# Varying an antibody Fv against Cx9C motif-containing protein 4

A helical aspartate, hydrogen-bonded to the starting antibody's CDR-H3 loop, marked the site on Cx9C motif-containing protein 4 from flowering plants (Mesangiospermae). Every structure and outcome here was computed, not measured in an experiment.

Target: MAQASKEPCKKEACDIQACLSKNNFIPQKCLKVIELLDSCCAKCDYNSTHCASLSGLLKQKPKR

Starting Fv: VH: EVQLVQSGAEVKKPGSSVKVSCKASGYTFTHRAISWVRQAPGQGLEWMGEIDPEDGDTYYAQKFQGRVTITADESTSTAYMELSSLRSEDTAVYYCARLRGTFIPVPDYWGQGTLVTVSS VL: NFMLTQPHSVSESPGKTVTISCTRSSGDIGLGTVQWYQQRPGSAPTTVIYRYDQRFSGVPDRFSGSIDSSSNSASLTISGLKTEDEADYYCQSYDVDNNVLVFGGGTKLTVL

A model of the two together, with the target as the first chain:
């Protein structure tokens, strides 16, 4: 059931993993790609496994 | 179609409280946060706070901290904003708005507005 | 905290093009996204542009948005002006450091 072409936002999720890997898993260095995933997920009403698996990251607001 | 329908206009005395409702339809209520924004006569838009209906987490503008309470009822798909210790400068149109996104949540659909008049 | 500054009013004739500016006082205009809302007299705001340059559902393509990093500003451009475009326009961004919505002061567009 996990066909990549049917699951929206795979590219955006992969871009986050690449960014985090480059930046010692510090999300504050990846804010733009995290926002891009969030924008993609909003288009599909968060109905993608890529949105669900990264939900903790999407709900983690920038430093307060 | 996404709709946010608010309760009717209210006239209040100083020192009292008001509670405005915002019934959402046309989307999964728990998938989007709801924000409250007010507009005094002839003035711009002022953010008050928001709620994530999935877990009940709230965030309030510092100006309103201690006076505003935002709640949500998932079973009726309705958000509420209560403002206490009302003053004449609280006279405004109060809007609910659905937030697009969770990382940088911003309004996308707006309720029709609720006029609250605080007369001394 | 930052402010978003808009001109108080702009006016232009039907069929012409108008640009409404929105300047961010500190920090990068490219952070926090930029939205544009239209508010006709007596009505609630409605979304015209989200995420800098994306038109909201049902918005005509004569509405466009852009940002300019050198002036730290966003712009709403309306071409082919129609009398129904007469409204107040608000830019909005998100203060990612403080997690608050920030609205510009609004611009009254008059179509003469």
């Amino acid at each position: 059931m996990a066909q990549a072409s049917k699951e929206p936002c795979k590219k955006e999720a992969c871009d986050i993993q690449a960014c985090l890997s480059k930046n010692n898993f510090i999300p504050q260095k990846c804010l733009k790609v995290i926002e891009l995933l969030d924008s993609c997920c909003a288009k599909c009403d968060y109905n993608s496994t890529h949105c669900a698996s990264l939900s903790g990251l999407l709900k983690q607001k920038p430093k307060r | 179609e996404v709709q946010l329908v608010q309760s009717g206009a209210e006239v209040k005395k100083p020192g009292s409280s008001v509670k405005v409702s915002c019934k959402a339809s046309g989307y999964t209520f728990t998938h989007r946060a709801i924000s409250w924004v007010r507009q005094a006569p002839g003035q711009g838009l002022e953010w008050m706070g928001e709620i994530d209906p999935e877990d009940g987490d709230t965030y309030y503008a510092q100006k309103f901290q201690g006076r505003v309470t935002i709640t949500a009822d998932e079973s009726t798909s309705t958000a509420y904003m209560e403002l206490s210790s009302l003053r004449s400068e609280d006279t405004a149109v109060y809007y609910c708005a659905r937030l697009r996104g969770t990382f940088i949540p911003v309004p996308d659909y707006w309720g029709q507005g609720t006029l609250v008049t605080v007369s001394s | 905290n930052f402010m978003l500054t808009q001109p108080h009013s702009v006016s232009e004739s039907p069929g012409k093009t108008v640009t409404i500016s929105c300047t961010r006082s500190s920090g990068d205009i490219g952070l926090g996204t930029v939205q544009w809302y239209q508010q006709r007299p007596g009505s609630a705001p409605t979304t015209v542009i989200y995420r800098y340059d994306q038109r909201f559902s049902g918005v005509p393509d004569r509405f466009s948005g852009s940002i300019d990093s050198s002036s730290n500003s966003a712009s709403l451009t309306i071409s082919g002006l129609k009398t129904e475009d007469e409204a107040d326009y608000y830019c909005q961004s998100y203060d990612v450091d403080n997690n608050v919505l920030v609205f510009g002061g609004g611009t009254k567009l008059t179509v003469l």

H: and L: mark the antibody's heavy and light chains, and unprefixed residues, such as that aspartate, D38, are the target's. Numbering is sequential along each chain. Each mutant was built from and compared with the working design, the best up to that point.

1. The first mutant changed E to L at position H:54, R to I at H:100 and Y to K at L:94. The old residues had, respectively, formed a salt bridge with K59, rested on A42 and hydrogen-bonded to K61. Predicted affinity was lower, and no reliable pose emerged. Removing partners for target lysines, while placing a positive charge near K61, may have been responsible.

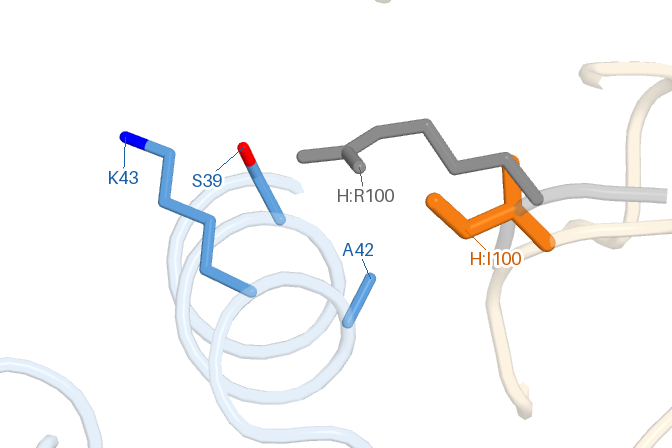
R to I at position H:100 near S39, A42 and K43, with the old side chain gray, the new one orange and target residues blue. In every panel, a dashed line is a polar contact in that particular model; the text goes by what most predictions agree on, which may be fewer bonds.

2. T to Y at position H:102, in CDR-H3, came with N to G at L:99, in CDR-L3. The threonine had hydrogen-bonded to D38, Y46 and the L58 backbone, while the asparagine lay against K61 and R64. The mutant came out far ahead in the prediction and became the working design. H:Y102 kept the backbone bond to D38 and leaned on Y46 and K59, and L:G99 only grazed P62. Aromatic packing or a more flexible CDR-L3 could have helped, but neither replacement was tested alone.

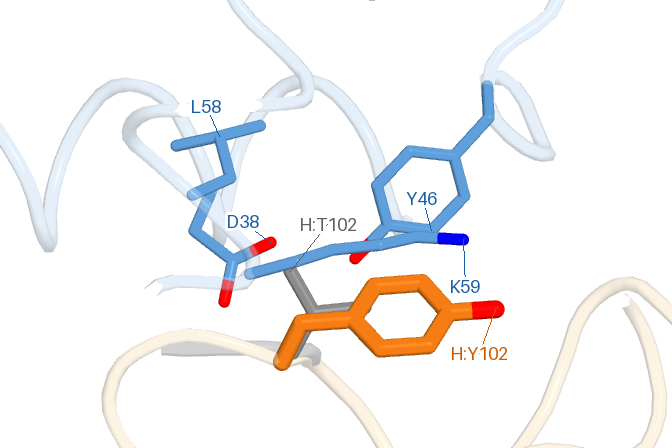
T to Y at position H:102, with D38, Y46, L58 and K59.

3. Next came P to M at position H:105 and V to T at L:96. The proline had scarcely reached K61, and the valine had rested on target L31. The predicted effect was negative. H:M105 gained contact with K61, but L:Y94 lost its hydrogen bond to that lysine, and L:T96 left target L31. The new packing was perhaps a poor trade for a polar bond to a charged residue.

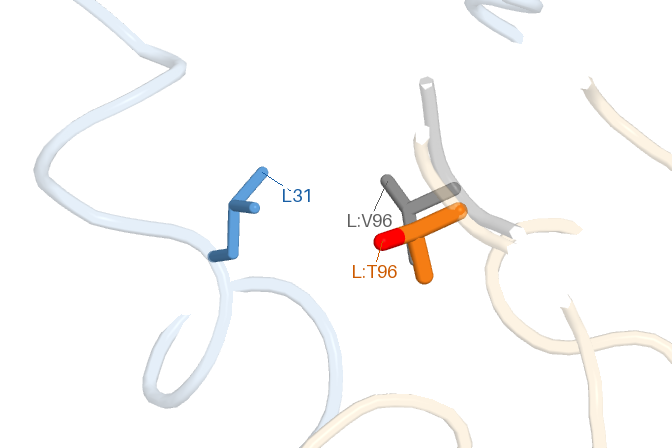
V to T at position L:96, beside target L31.

4. This mutant changed R to E at position H:100, Y to D at L:94 and V to D at L:96, residues that had touched A42, K61 and target L31. It underperformed in silico. H:E100 still met A42, but the pose shifted, the aspartates only brushed the target's tail, and H:E50 lost its salt bridge with K61. Negative charge apparently could not substitute for fit, even beside this basic stretch.

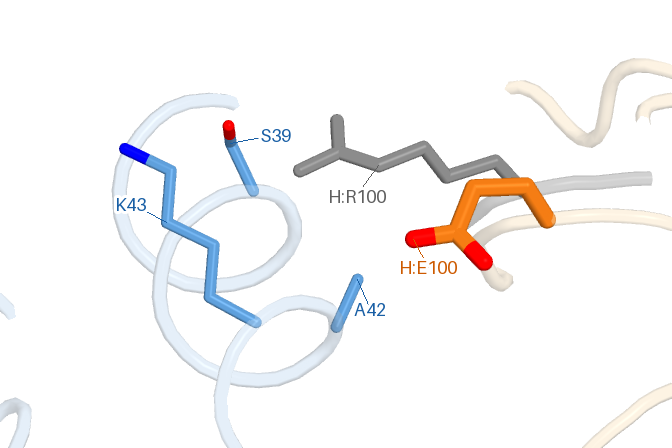
R to E at position H:100, with S39, A42 and K43.

5. R to F at position H:100 was paired with R to S at L:51. The first arginine had lain against A42, and the second had formed a salt bridge with E35. Predicted affinity was higher, and both replacements were carried forward. H:F100 covered A42 and K43, whereas L:S51 made no lasting contact. A neutral ring plausibly suited the alanine's methyl group and the lysine's hydrocarbon stem better than a positive side chain did, though the serine's share was unknown.

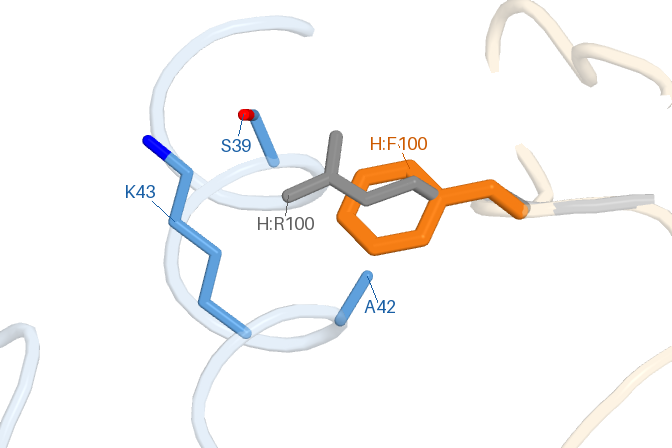
R to F at position H:100, with S39, A42 and K43.

6. In CDR-H3, Y to W at position H:102 joined F to W at H:103. The tyrosine had touched Y46 and K59, and the phenylalanine had nestled among target L31, I34, E35 and D38. The mutant came out far behind in the prediction. Both tryptophans kept those contacts and their backbone bonds to D38, and both touched L58, but the backbone bond between H:103 and L58 disappeared. The larger rings may have crowded the loop.

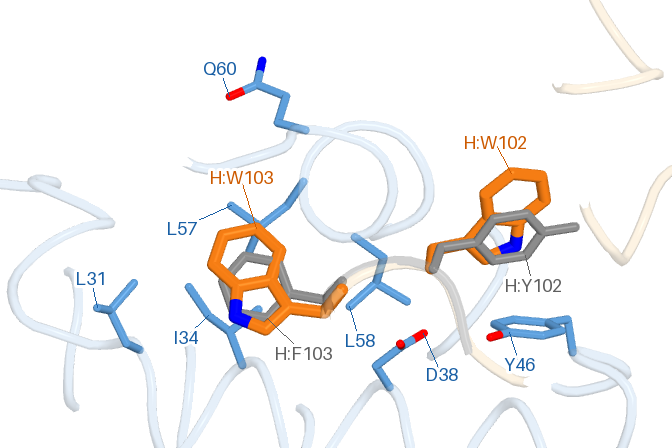
Y to W at position H:102 and F to W at H:103, among target L31, I34, D38, Y46 and L58.

7. The replacements were Y to V at position H:59, Y to W at L:94 and D to E at L:97. H:Y59 had pressed against K61, L:Y94 had hydrogen-bonded to it, and L:D97 had skimmed P62. The predicted effect was strongly negative. Neither H:V59 nor L:W94 held on to the target, and L:E97 remained peripheral. Losing the tyrosines around K61 was the likeliest cost, since valine lacks their reach and tryptophan their hydroxyl.

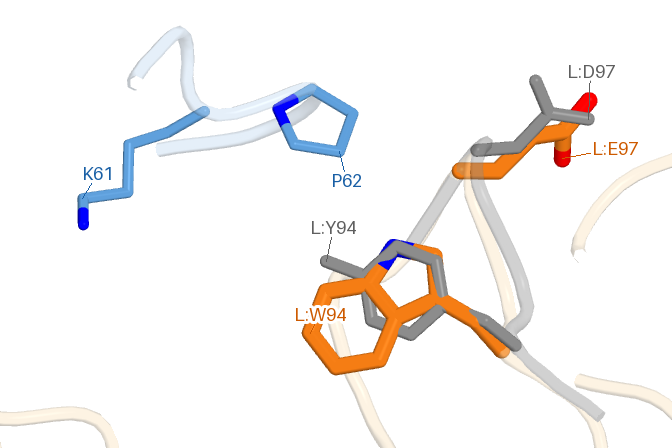
D to E at position L:97 and Y to W at L:94, with K61 and P62.

8. This mutant combined A to G at position H:33, Y to T at H:102 and G to D at L:30. Only the tyrosine had made steady contacts, with D38, Y46 and K59. The mutant outperformed the working design in silico and replaced it. H:T102 kept those partners and hydrogen-bonded to Y46, L:D30 bonded through its backbone to K32, and H:G33 stayed out of contact. Nearby, H:I104 gained a backbone bond to D38, and L:L31 met target L31. The loops may have settled more closely, though no single replacement could be credited.

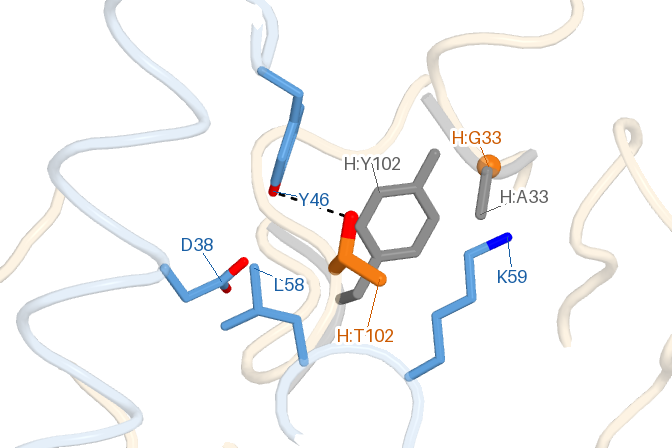
Y to T at position H:102 and A to G at H:33, with D38, Y46, L58 and K59.

9. F to V at position H:103 accompanied Y to D at L:52. The phenylalanine had contacted I34, E35, D38, L58 and Q60, and the tyrosine had hydrogen-bonded to K32 and E35. Predicted affinity was much lower, and the complex could not be modelled with confidence. Valine was probably too small to fill the ring's space, and aspartate may have repelled E35.

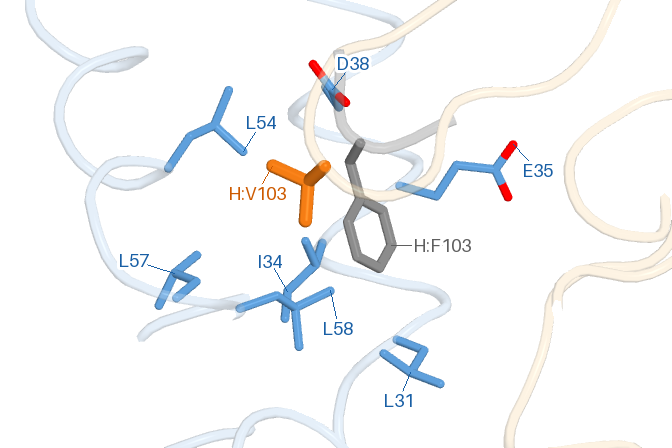
F to V at position H:103, among target L31, I34, E35, D38 and L58.

10. Here the replacements were D to E at position H:55, G to V at H:101 and L to D at L:31. The aspartate had grazed K59, the glycine had lightly touched D38, A42 and Y46, and the leucine had rested on target L31 and K32. The mutant fell far behind in the prediction, with no dependable pose. Valine may have lacked room against the helix, or the light chain may have missed its hydrophobic contact.

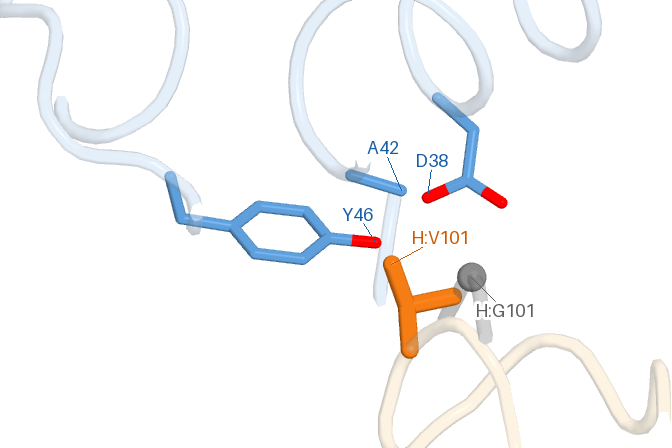
G to V at position H:101, overlaid on the working design's pose, with D38, A42 and Y46.

11. R to Y at position H:32 was tried with T to W at H:102. The arginine had formed a salt bridge with D45 and bonded to the A42 backbone, while the threonine engaged D38, Y46 and K59. The mutant underperformed by a wide margin in silico, and its placement was uncertain. Tyrosine could not supply the charge that paired with D45, and tryptophan's bulk possibly added strain.

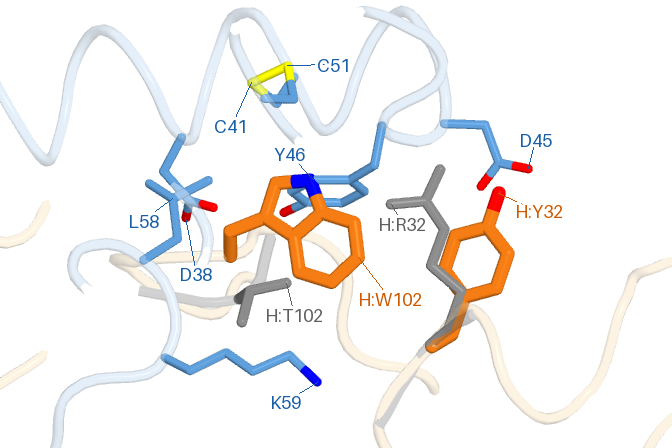
T to W at position H:102 and R to Y at H:32, overlaid on the working design's pose, with D38, D45, Y46 and K59.

12. The light chain received D to Y at position L:30 and Y to H at L:52. Both old residues had hydrogen-bonded to K32, and the tyrosine also to E35. The predicted effect was large and negative. Neither new residue kept a stable contact, and the neighbors L:L31 and L:G32 lost their hold on the helix too. These contacts seemed to depend on one another.

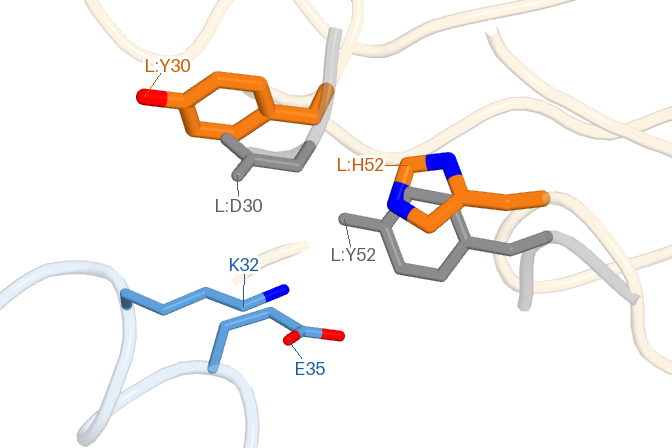
Y to H at position L:52 and D to Y at L:30, with K32 and E35.

13. This mutant changed F to A at position H:100, T to W at H:102 and N to D at L:98. The phenylalanine had covered A42 and K43, the threonine had bonded to D38 and Y46, and the asparagine had brushed P62. Predicted affinity was lower. H:A100 hardly reached the target, H:W102 touched Y46 without hydrogen-bonding to it, and H:I104 let go of E35 and D38. CDR-H3 probably sat less snugly, while L:D98 still only brushed P62.

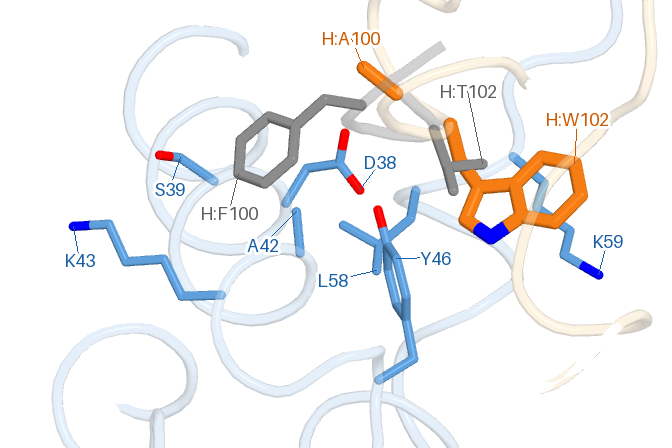
T to W at position H:102 and F to A at H:100, with D38, A42, K43, Y46 and K59.

14. D to N at position H:52, T to R at H:58 and F to M at H:100 came together. The old residues had, in turn, skimmed K59, made a backbone bond to R64, and lain over A42 and K43. The mutant came out far behind in the prediction and yielded no trustworthy pose. A more positive CDR-H2 may have repelled the basic tail, and flexible methionine may have packed less well than the ring.

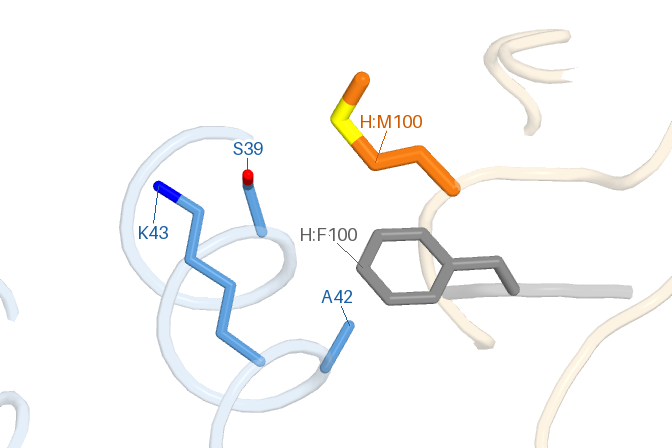
F to M at position H:100, with S39, A42 and K43.

15. T to Q at position H:58 was combined with D to K at L:97. The threonine's backbone had bonded to R64, and the aspartate had only fleetingly met target L31 and P62. Predicted affinity was essentially unchanged, so the working design stayed. H:Q58 lost the R64 bond and L:K97 grazed P62, suggesting that these edge contacts contributed little.

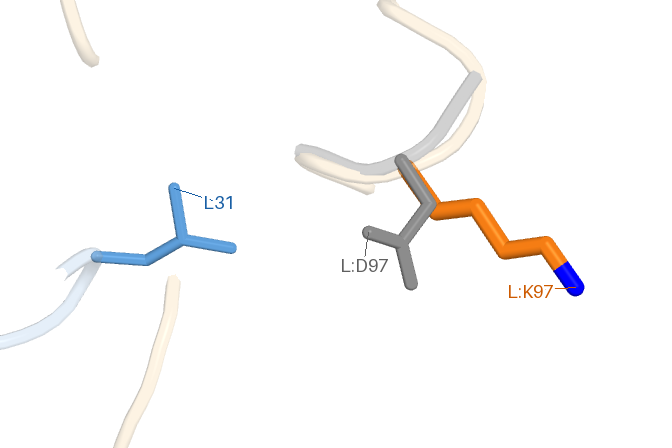
D to K at position L:97, near target L31.

The best design overall was mutant 8, far ahead of the start in the prediction. It carried H:G33, H:F100, L:D30, L:S51 and L:G99, with H:102 back at threonine.

Final Fv: VH: EVQLVQSGAEVKKPGSSVKVSCKASGYTFTHRGISWVRQAPGQGLEWMGEIDPEDGDTYYAQKFQGRVTITADESTSTAYMELSSLRSEDTAVYYCARLFGTFIPVPDYWGQGTLVTVSS VL: NFMLTQPHSVSESPGKTVTISCTRSSGDIDLGTVQWYQQRPGSAPTTVIYSYDQRFSGVPDRFSGSIDSSSNSASLTISGLKTEDEADYYCQSYDVDNGVLVFGGGTKLTVL

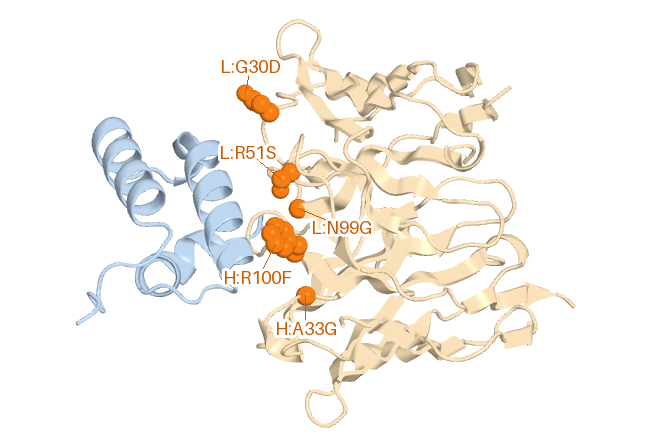
The final complex, with the target pale blue, the binder pale orange and side chains that differ from the start as orange spheres.

The predictions favored a CDR-H3 whose backbone bonded to D38, with phenylalanine at H:100 over A42 and K43, glycine at H:101, threonine or tyrosine at H:102 beside Y46, and phenylalanine at H:103 between I34 and L58. Around that loop they favored complementary charges: H:R32 for D45, H:E54 for K59 and H:E50 for K61, which also met tyrosines at H:59 and L:94. On the light chain, L:D30, a hydrophobic L:L31 and a hydrogen-bonding L:Y52 held the helix around K32 and E35.

Because replacements came in groups, the warnings for individual positions are inferences. The predictions disfavored tryptophan at H:102 or H:103, small side chains in place of either phenylalanine, added bulk at H:101, and removal of the partners of D45 and K61.